# An antibody Fv against ribosomal protein bS16

An aspartate in a short loop between helices marks this site on small ribosomal subunit protein bS16 from Bacteroidota. The binder is an antibody Fv, with each chain numbered sequentially. The structures and binding outcomes are all computational predictions and have not been measured experimentally.

Target: MAVKIRLQRHGSKKRPFYFIVVADARAPRDGKFIQKIGTYNPLGQPTAVQLDRQKALDWLQKGAQPTDTVRKILSYKGVLYLKHLLRGVSLGLFDEATAMSKFQKWHEEHEGSIRKKQEEAARARRPRKPMAPRRTEQKEEGN

Starting design: VH: QVQLQQSGAELVRPGTSVKVSCKASGYDFTGHSNEWIKQRPGQGLEWIGVIYIDNGNINYNEKFRVKATLTADKSSSTAYMQLSSLTSDDSAVYFCARRSTKYWGQGTLVTVSA VL: DIVMTQAAPSVPVTPGESVSISCRSSKSLVNLFGLIMLFWFLQRPGQSPQVLIYRASNRHSGVPDRFSGSGSGTAFTLRISRVEAEDVGVYYCMQNVGSTGTFGSGTRLEIK

Co-folded model of the target and the binder:
Amino acid sequence: MAVKIRLQRHGSKKRPFYFIVVADARAPRDGKFIQKIGTYNPLGQPTAVQLDRQKALDWLQKGAQPTDTVRKILSYKGVLYLKHLLRGVSLGLFDEATAMSKFQKWHEEHEGSIRKKQEEAARARRPRKPMAPRRTEQKEEGN
Amino acid sequence: QVQLQQSGAELVRPGTSVKVSCKASGYDFTGHSNEWIKQRPGQGLEWIGVIYIDNGNINYNEKFRVKATLTADKSSSTAYMQLSSLTSDDSAVYFCARRSTKYWGQGTLVTVSA
Amino acid sequence: DIVMTQAAPSVPVTPGESVSISCRSSKSLVNLFGLIMLFWFLQRPGQSPQVLIYRASNRHSGVPDRFSGSGSGTAFTLRISRVEAEDVGVYYCMQNVGSTGTFGSGTRLEIK
């Protein structure tokens, strides 16, 4: 239990933004970390996740333990499926090229599903009172 | 033991088609992918394409997209490559291989001659 | 499309010496599993190609330890120490990251 993958809060008080980080389990939640592997913006429309799948997979293979929220993010971005496929390759169930083809099919279907949901949400969206400019900051501009 | 056994040499006329076979044994054919490589006399290696046996998906080198057609028969564990509208430029040795491995077929010589 | 470049069409070597053969790719050859999908082949005169090195640095079974591969990203090297007469032939690099494959143009090893 030496290394965790967890969210580190950033952004402003009214517009939180998270780094997805690999850190020593004993480190303070918002303190030093070993590596940033992505970002998570829960207030994005749509909710935005940027993740280096290769780095995430590598840390999982080294035994890094994701928090429950990060595990959901890893599932959403297909990293847990990649891990499953890599195990299949190591067990000789299929070759690496076939594993990559399976992931590509999942990814195409997953992207199609996300786009359909975004279109439905945009169509159902109702106007709201405008927020004050600049002090409310656009969600995707926090680093 | 893993083995890829290719069909024999072909002597064919321009404008015709030829189909080369690649019989797999010693492994689970459907769990792997199969690729084809061209080598003209005295020339380098050219990658033609790959077929993913489990779902039948194919990726071609664009140069060969019209020239070559890849298929596979799961029940006989055999991959095929058909070359159409043959010309003298198609005269070459054609190899099948299990992608990313040492397992190559012995090659099939195709000679296109008037 | 990934272009594979072997800049030297031939490399002369005196038996017993060492030689390096270079290969460059136009894009990274690292796949989503973190594997470097670069391969080295030797084709001896009159023979089918044989794999020497898989995934950039791993010797295939039966390949002498005087063959070694190195490199990452887009630049790769095959090194042959103590070259022997049976090492004569054409050396190809090849990538198969993603959906397609590409061979380099080959580098002929010549004993002089």

Binder residues are labeled heavy or light, and all others belong to the target. Initially, CDR-H1 meets the loop aspartate, D95, while CDR-H2 lies along the following helix and CDR-L1 covers a hydrophobic patch around L82 and M100. The starting design is the first running best.

## The D95 loop and its surroundings

Heavy S33Q replaces a serine that hydrogen-bonds to D95 through both backbone and side chain. Against the running best, it loses on predicted binding by a wide margin. No reliable pose emerges, possibly because glutamine is too long to reproduce serine's close approach.

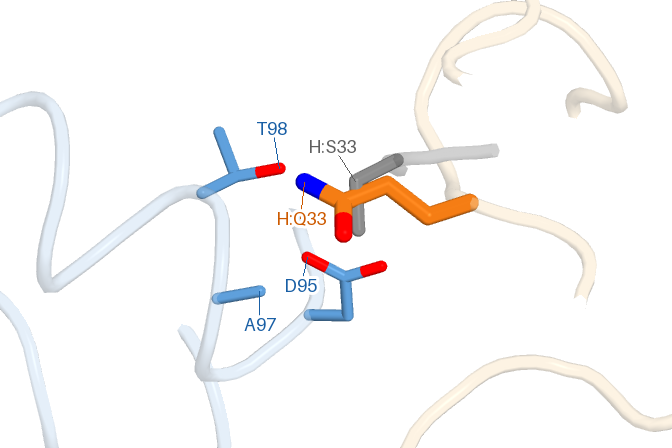
Heavy S33Q is shown with D95, A97 and T98, with the old side chain gray, the new one orange and target residues blue. Each close-up shows one of several predicted models, with close polar atoms joined by dashes; the discussion ignores those that don't recur across predictions.

Heavy G31L, S33Y and D54L come together with light F33Y. Heavy G31 and S33 hydrogen-bond to D95, heavy D54 forms a salt bridge with K102, and light F33 rests against L82, L85, L86, A99 and M100. The model points to severely impaired binding. The variant cannot be placed with confidence, and no single substitution can be blamed.

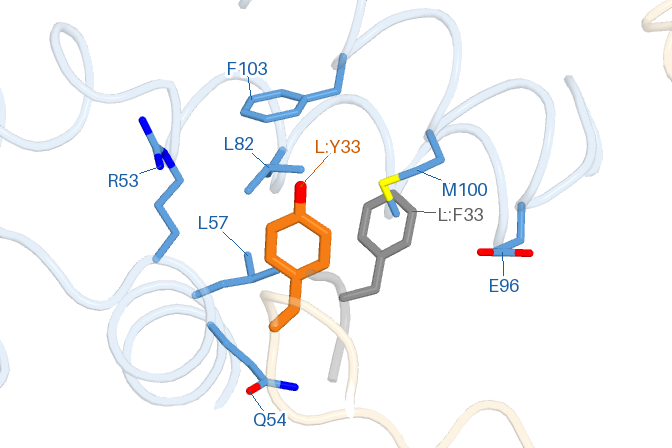
Light F33Y is laid onto the earlier design's pose near L57, L82, M100 and F103.

Another variant combines heavy G31I and S33R with light L32N and L35M. The original heavy residues hold D95, while light L32 contacts L82, M100 and F103 and light L35 grazes E96. Its predicted affinity, set against the running best, comes out far behind. Without a dependable pose, crowding at D95 and a polar group on the hydrophobic patch are only candidate explanations.

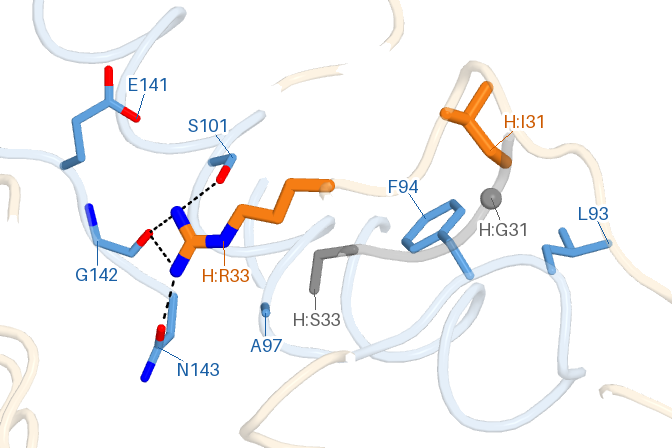
Heavy S33R and G31I are shown with L93, F94, A97 and S101.

## The hydrophobic patch and the T98 helix

Light F33L exchanges the ring lying against L82, L85, L86, A99 and M100 for a smaller, branched side chain. This variant wins on predicted affinity and becomes the running best. Leucine keeps those partners except A99, while light V30 gains contact with Q54 and light L35 with L86. The reduced bulk may let neighboring loop residues settle closer.

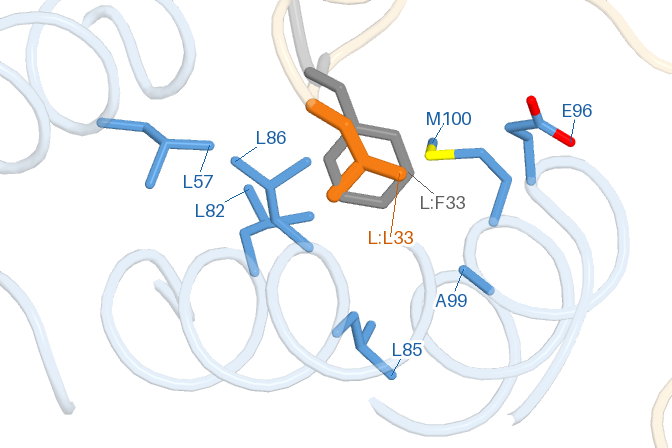
Light F33L is shown among L82, L85, L86, A99 and M100.

Heavy Y52F and D54P accompany light N31Q and L35I. Heavy Y52 lies on A97, T98 and S101, and heavy D54 pairs with K102. Light N31 brushes Q54 and M100, and light L35 meets L86 and E96. With the running best as the baseline, the combination sharply lowers expected affinity. No trustworthy pose results. Proline removes the charge facing K102 and could distort CDR-H2, but its effect is not isolated.

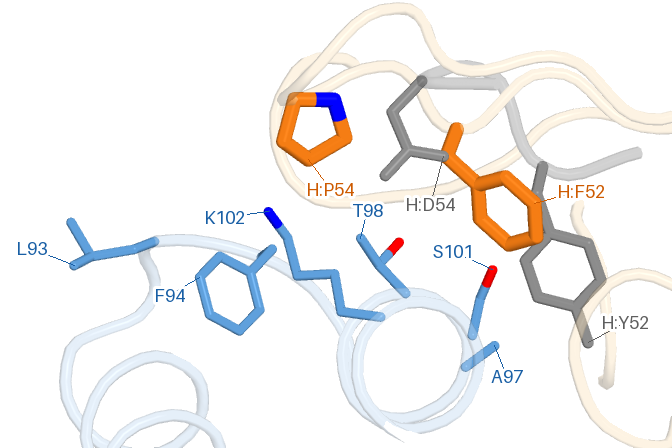
Heavy Y52F and D54P are shown with A97, T98, S101 and K102.

Light L33A trims the leucine touching L82, L85, L86 and M100 to a methyl group. Against the running best, it is expected to lose heavily on binding. The pose shifts, leaving alanine against L82 and F103. Light L32 trades L82 and M100 for Q104, H107 and a backbone hydrogen bond to R53, and light V30 leaves Q54. Alanine seems too small to keep the loop seated.

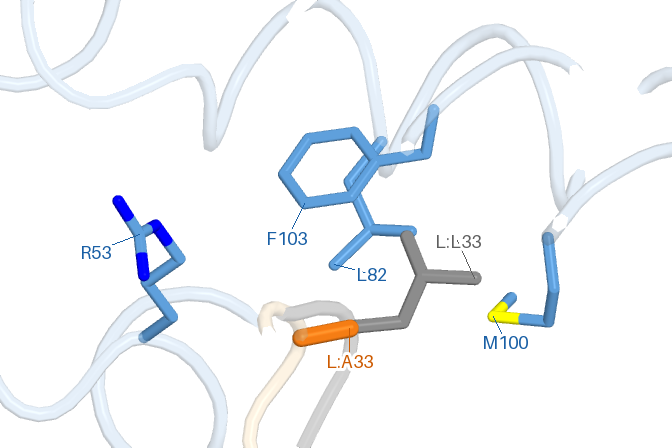
Light L33A is shown with R53, L82, M100 and F103, with the old binder laid onto the new pose.

Heavy Y52V replaces the tyrosine spanning A97, T98 and S101. The model indicates improved binding, and the substitution joins light F33L in the running best. Valine retains A97 and T98, although light R55 loses its packing against E96. A compact hydrophobic group may fit this helix surface more easily than a long aromatic one.

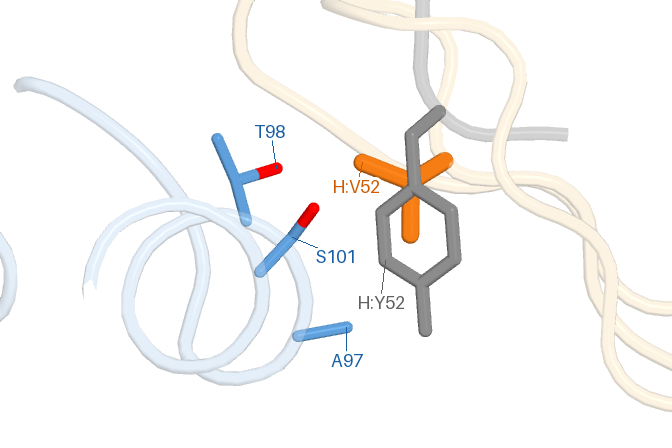
Heavy Y52V is shown beside A97, T98 and S101.

## Around E96

Light L35Y puts an aromatic ring where leucine contacts L86. Its computed affinity comes out about even with the running best, which keeps leucine. Tyrosine reaches V89 and E96 as well as L86, but heavy S100 loses its hydrogen bond to E96. The gain and loss may cancel.

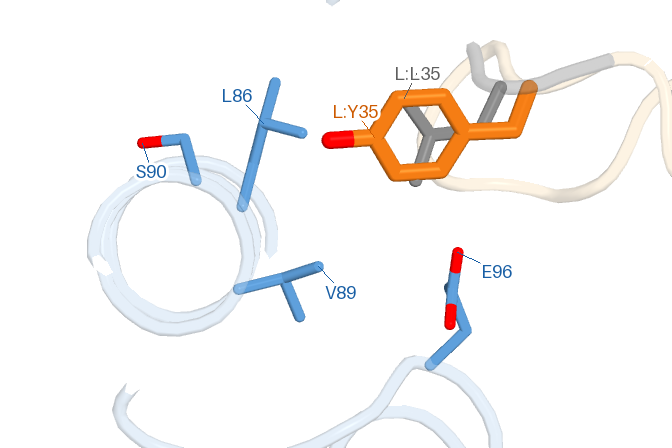
Light L35Y is shown with L86, V89, S90 and E96.

Heavy S33R, V52S and D54E are combined with light R55D. Beforehand, heavy S33 bonds to D95, heavy V52 touches A97 and T98, heavy D54 meets T98 and K102, and light R55 skims V89 and E96. Against the running best, this variant loses badly on predicted affinity. Its placement is unresolved. Arginine could crowd D95 despite their opposite charges, and the new aspartate could repel E96.

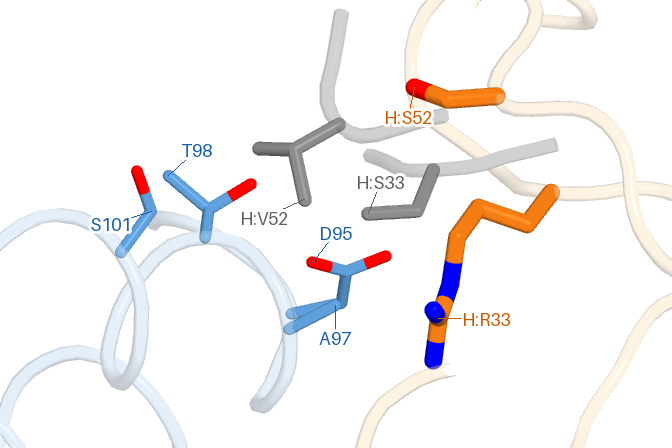
Heavy S33R and V52S are shown with D95, A97, T98 and S101.

Heavy V52I and S100M come with light L33F and L35D. Heavy V52 sits on A97 and T98, and heavy S100 hydrogen-bonds to E96. Light L33 covers L82, L86 and M100, and light L35 also touches L86. Relative to the running best, the set greatly lowers modeled affinity.

Heavy I52 keeps only A97, which heavy R99 no longer contacts, and heavy M100 lies against D95 without the E96 bond. Light F33 meets L85, L86, E96, A99 and M100, while light D35 finds no lasting partner. Losing a hydrogen bond and placing a charge beside L86 may both contribute.

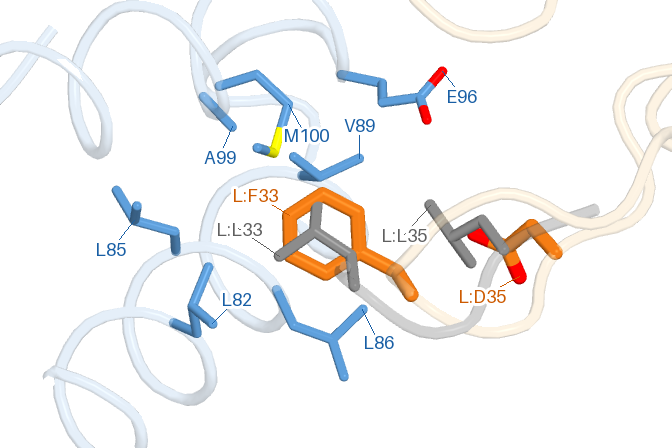
Light L33F and L35D are shown with L82, L85, L86, E96 and M100.

## The heavy chain at D95 and T98

Heavy G31S adds a side chain to a glycine whose backbone hydrogen-bonds to D95 and T98. It is predicted to tie on binding with the running best and is not carried forward. Serine preserves the backbone bond to D95 and touches F94, but the T98 bond disappears, as does the one between heavy S100 and E96. The exchange appears roughly neutral.

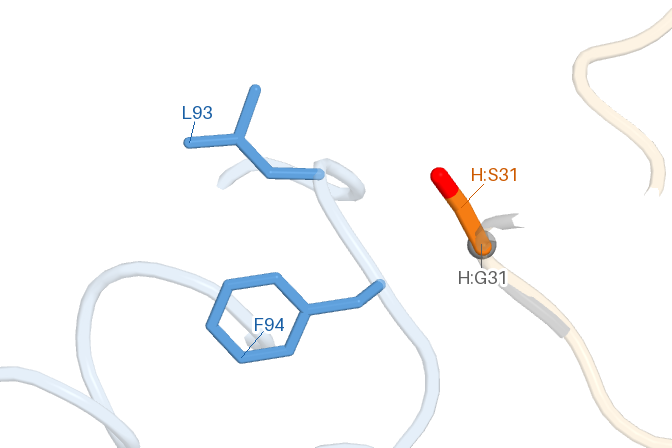
Heavy G31S is shown beside L93 and F94.

Heavy V52A shortens the valine resting on A97 and T98. The model reports impaired binding, so valine stays. Alanine makes no persistent contact, and new interactions of heavy S33 with T98 and light R55 with E96 apparently fail to compensate. Together with the tyrosine comparison, this suggests that an intermediate size suits the position.

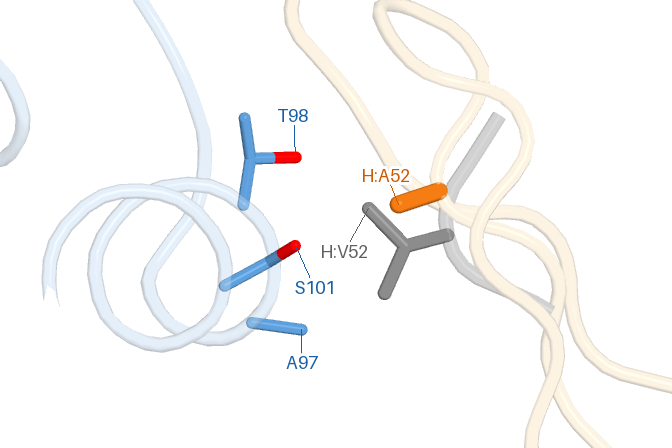
Heavy V52A is shown with A97, T98 and S101.

Heavy S33H replaces the serine hydrogen-bonded to D95 with a polar ring. Its predicted affinity falls far behind the running best. As with glutamine, no convincing pose is found, which suggests that hydrogen-bonding ability cannot make up for extra bulk here.

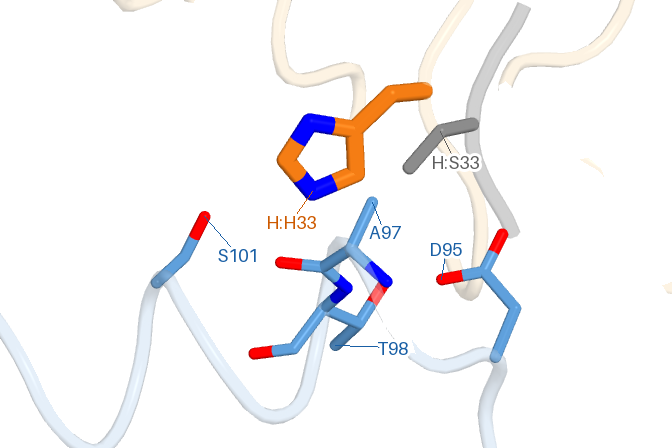
Heavy S33H is shown with D95, A97, T98 and S101.

## The A97 and M100 face

Heavy R99G is combined with light L32I, L33F and S99L. Heavy R99 contacts A97, light L32 touches L82, M100 and F103, light L33 covers L82, L86 and M100, and light S99 has no stable partner. The variant wins on predicted affinity and becomes the running best.

Light L99 now lies across A97, M100 and S101, while heavy G99 only grazes D95. Light I32 adds R53, light F33 adds L85 and A99, and light N31 settles against M100, though heavy V52 loses A97. Removing arginine may make room for the new leucine, but no substitution can be credited separately. In particular, the result does not show that phenylalanine beats leucine at light 33, where the isolated comparison favors leucine.

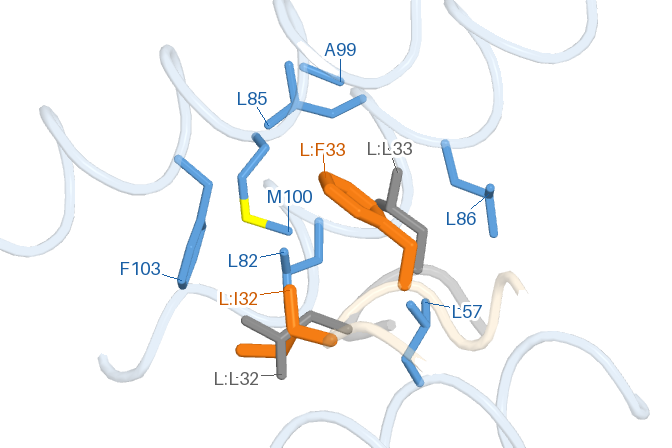
Light L33F and L32I are shown with L82, L85, L86, M100 and F103.

## The whole interface

This variant is the overall best, with a confidently modeled interface and predicted binding far better than the start. It carries heavy Y52V and R99G and light L32I and S99L, with light 33 back at its original phenylalanine.

Final design: VH: QVQLQQSGAELVRPGTSVKVSCKASGYDFTGHSNEWIKQRPGQGLEWIGVIVIDNGNINYNEKFRVKATLTADKSSSTAYMQLSSLTSDDSAVYFCARGSTKYWGQGTLVTVSA VL: DIVMTQAAPSVPVTPGESVSISCRSSKSLVNIFGLIMLFWFLQRPGQSPQVLIYRASNRHSGVPDRFSGSGSGTAFTLRISRVEAEDVGVYYCMQNVGLTGTFGSGTRLEIK

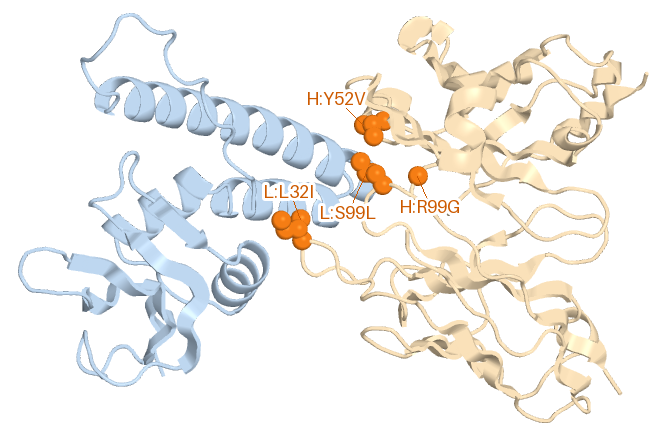
The final complex shows the target in pale blue, the binder in pale orange and side chains that differ from the start as orange spheres.

The predictions favor a close polar grip on D95 beside broad hydrophobic coverage of the helices. The grip comes from the backbone of heavy 31, where glycine or serine serves, and from serine at heavy 33. Coverage comes from leucine or phenylalanine at light 33, a branched hydrophobic residue at light 32, leucine or tyrosine at light 35, and valine at heavy 52. Light L99 and heavy G99 are supported only as part of a combination.

The final model also pairs heavy D54 with K102, heavy N55 and N57 with S101, and heavy S100 and light R55 with E96, although none of these binder residues is tested alone. The predictions argue most clearly against enlarging heavy S33 or shrinking light 33 or heavy 52 to alanine, and more tentatively against acidic side chains near L86 and E96.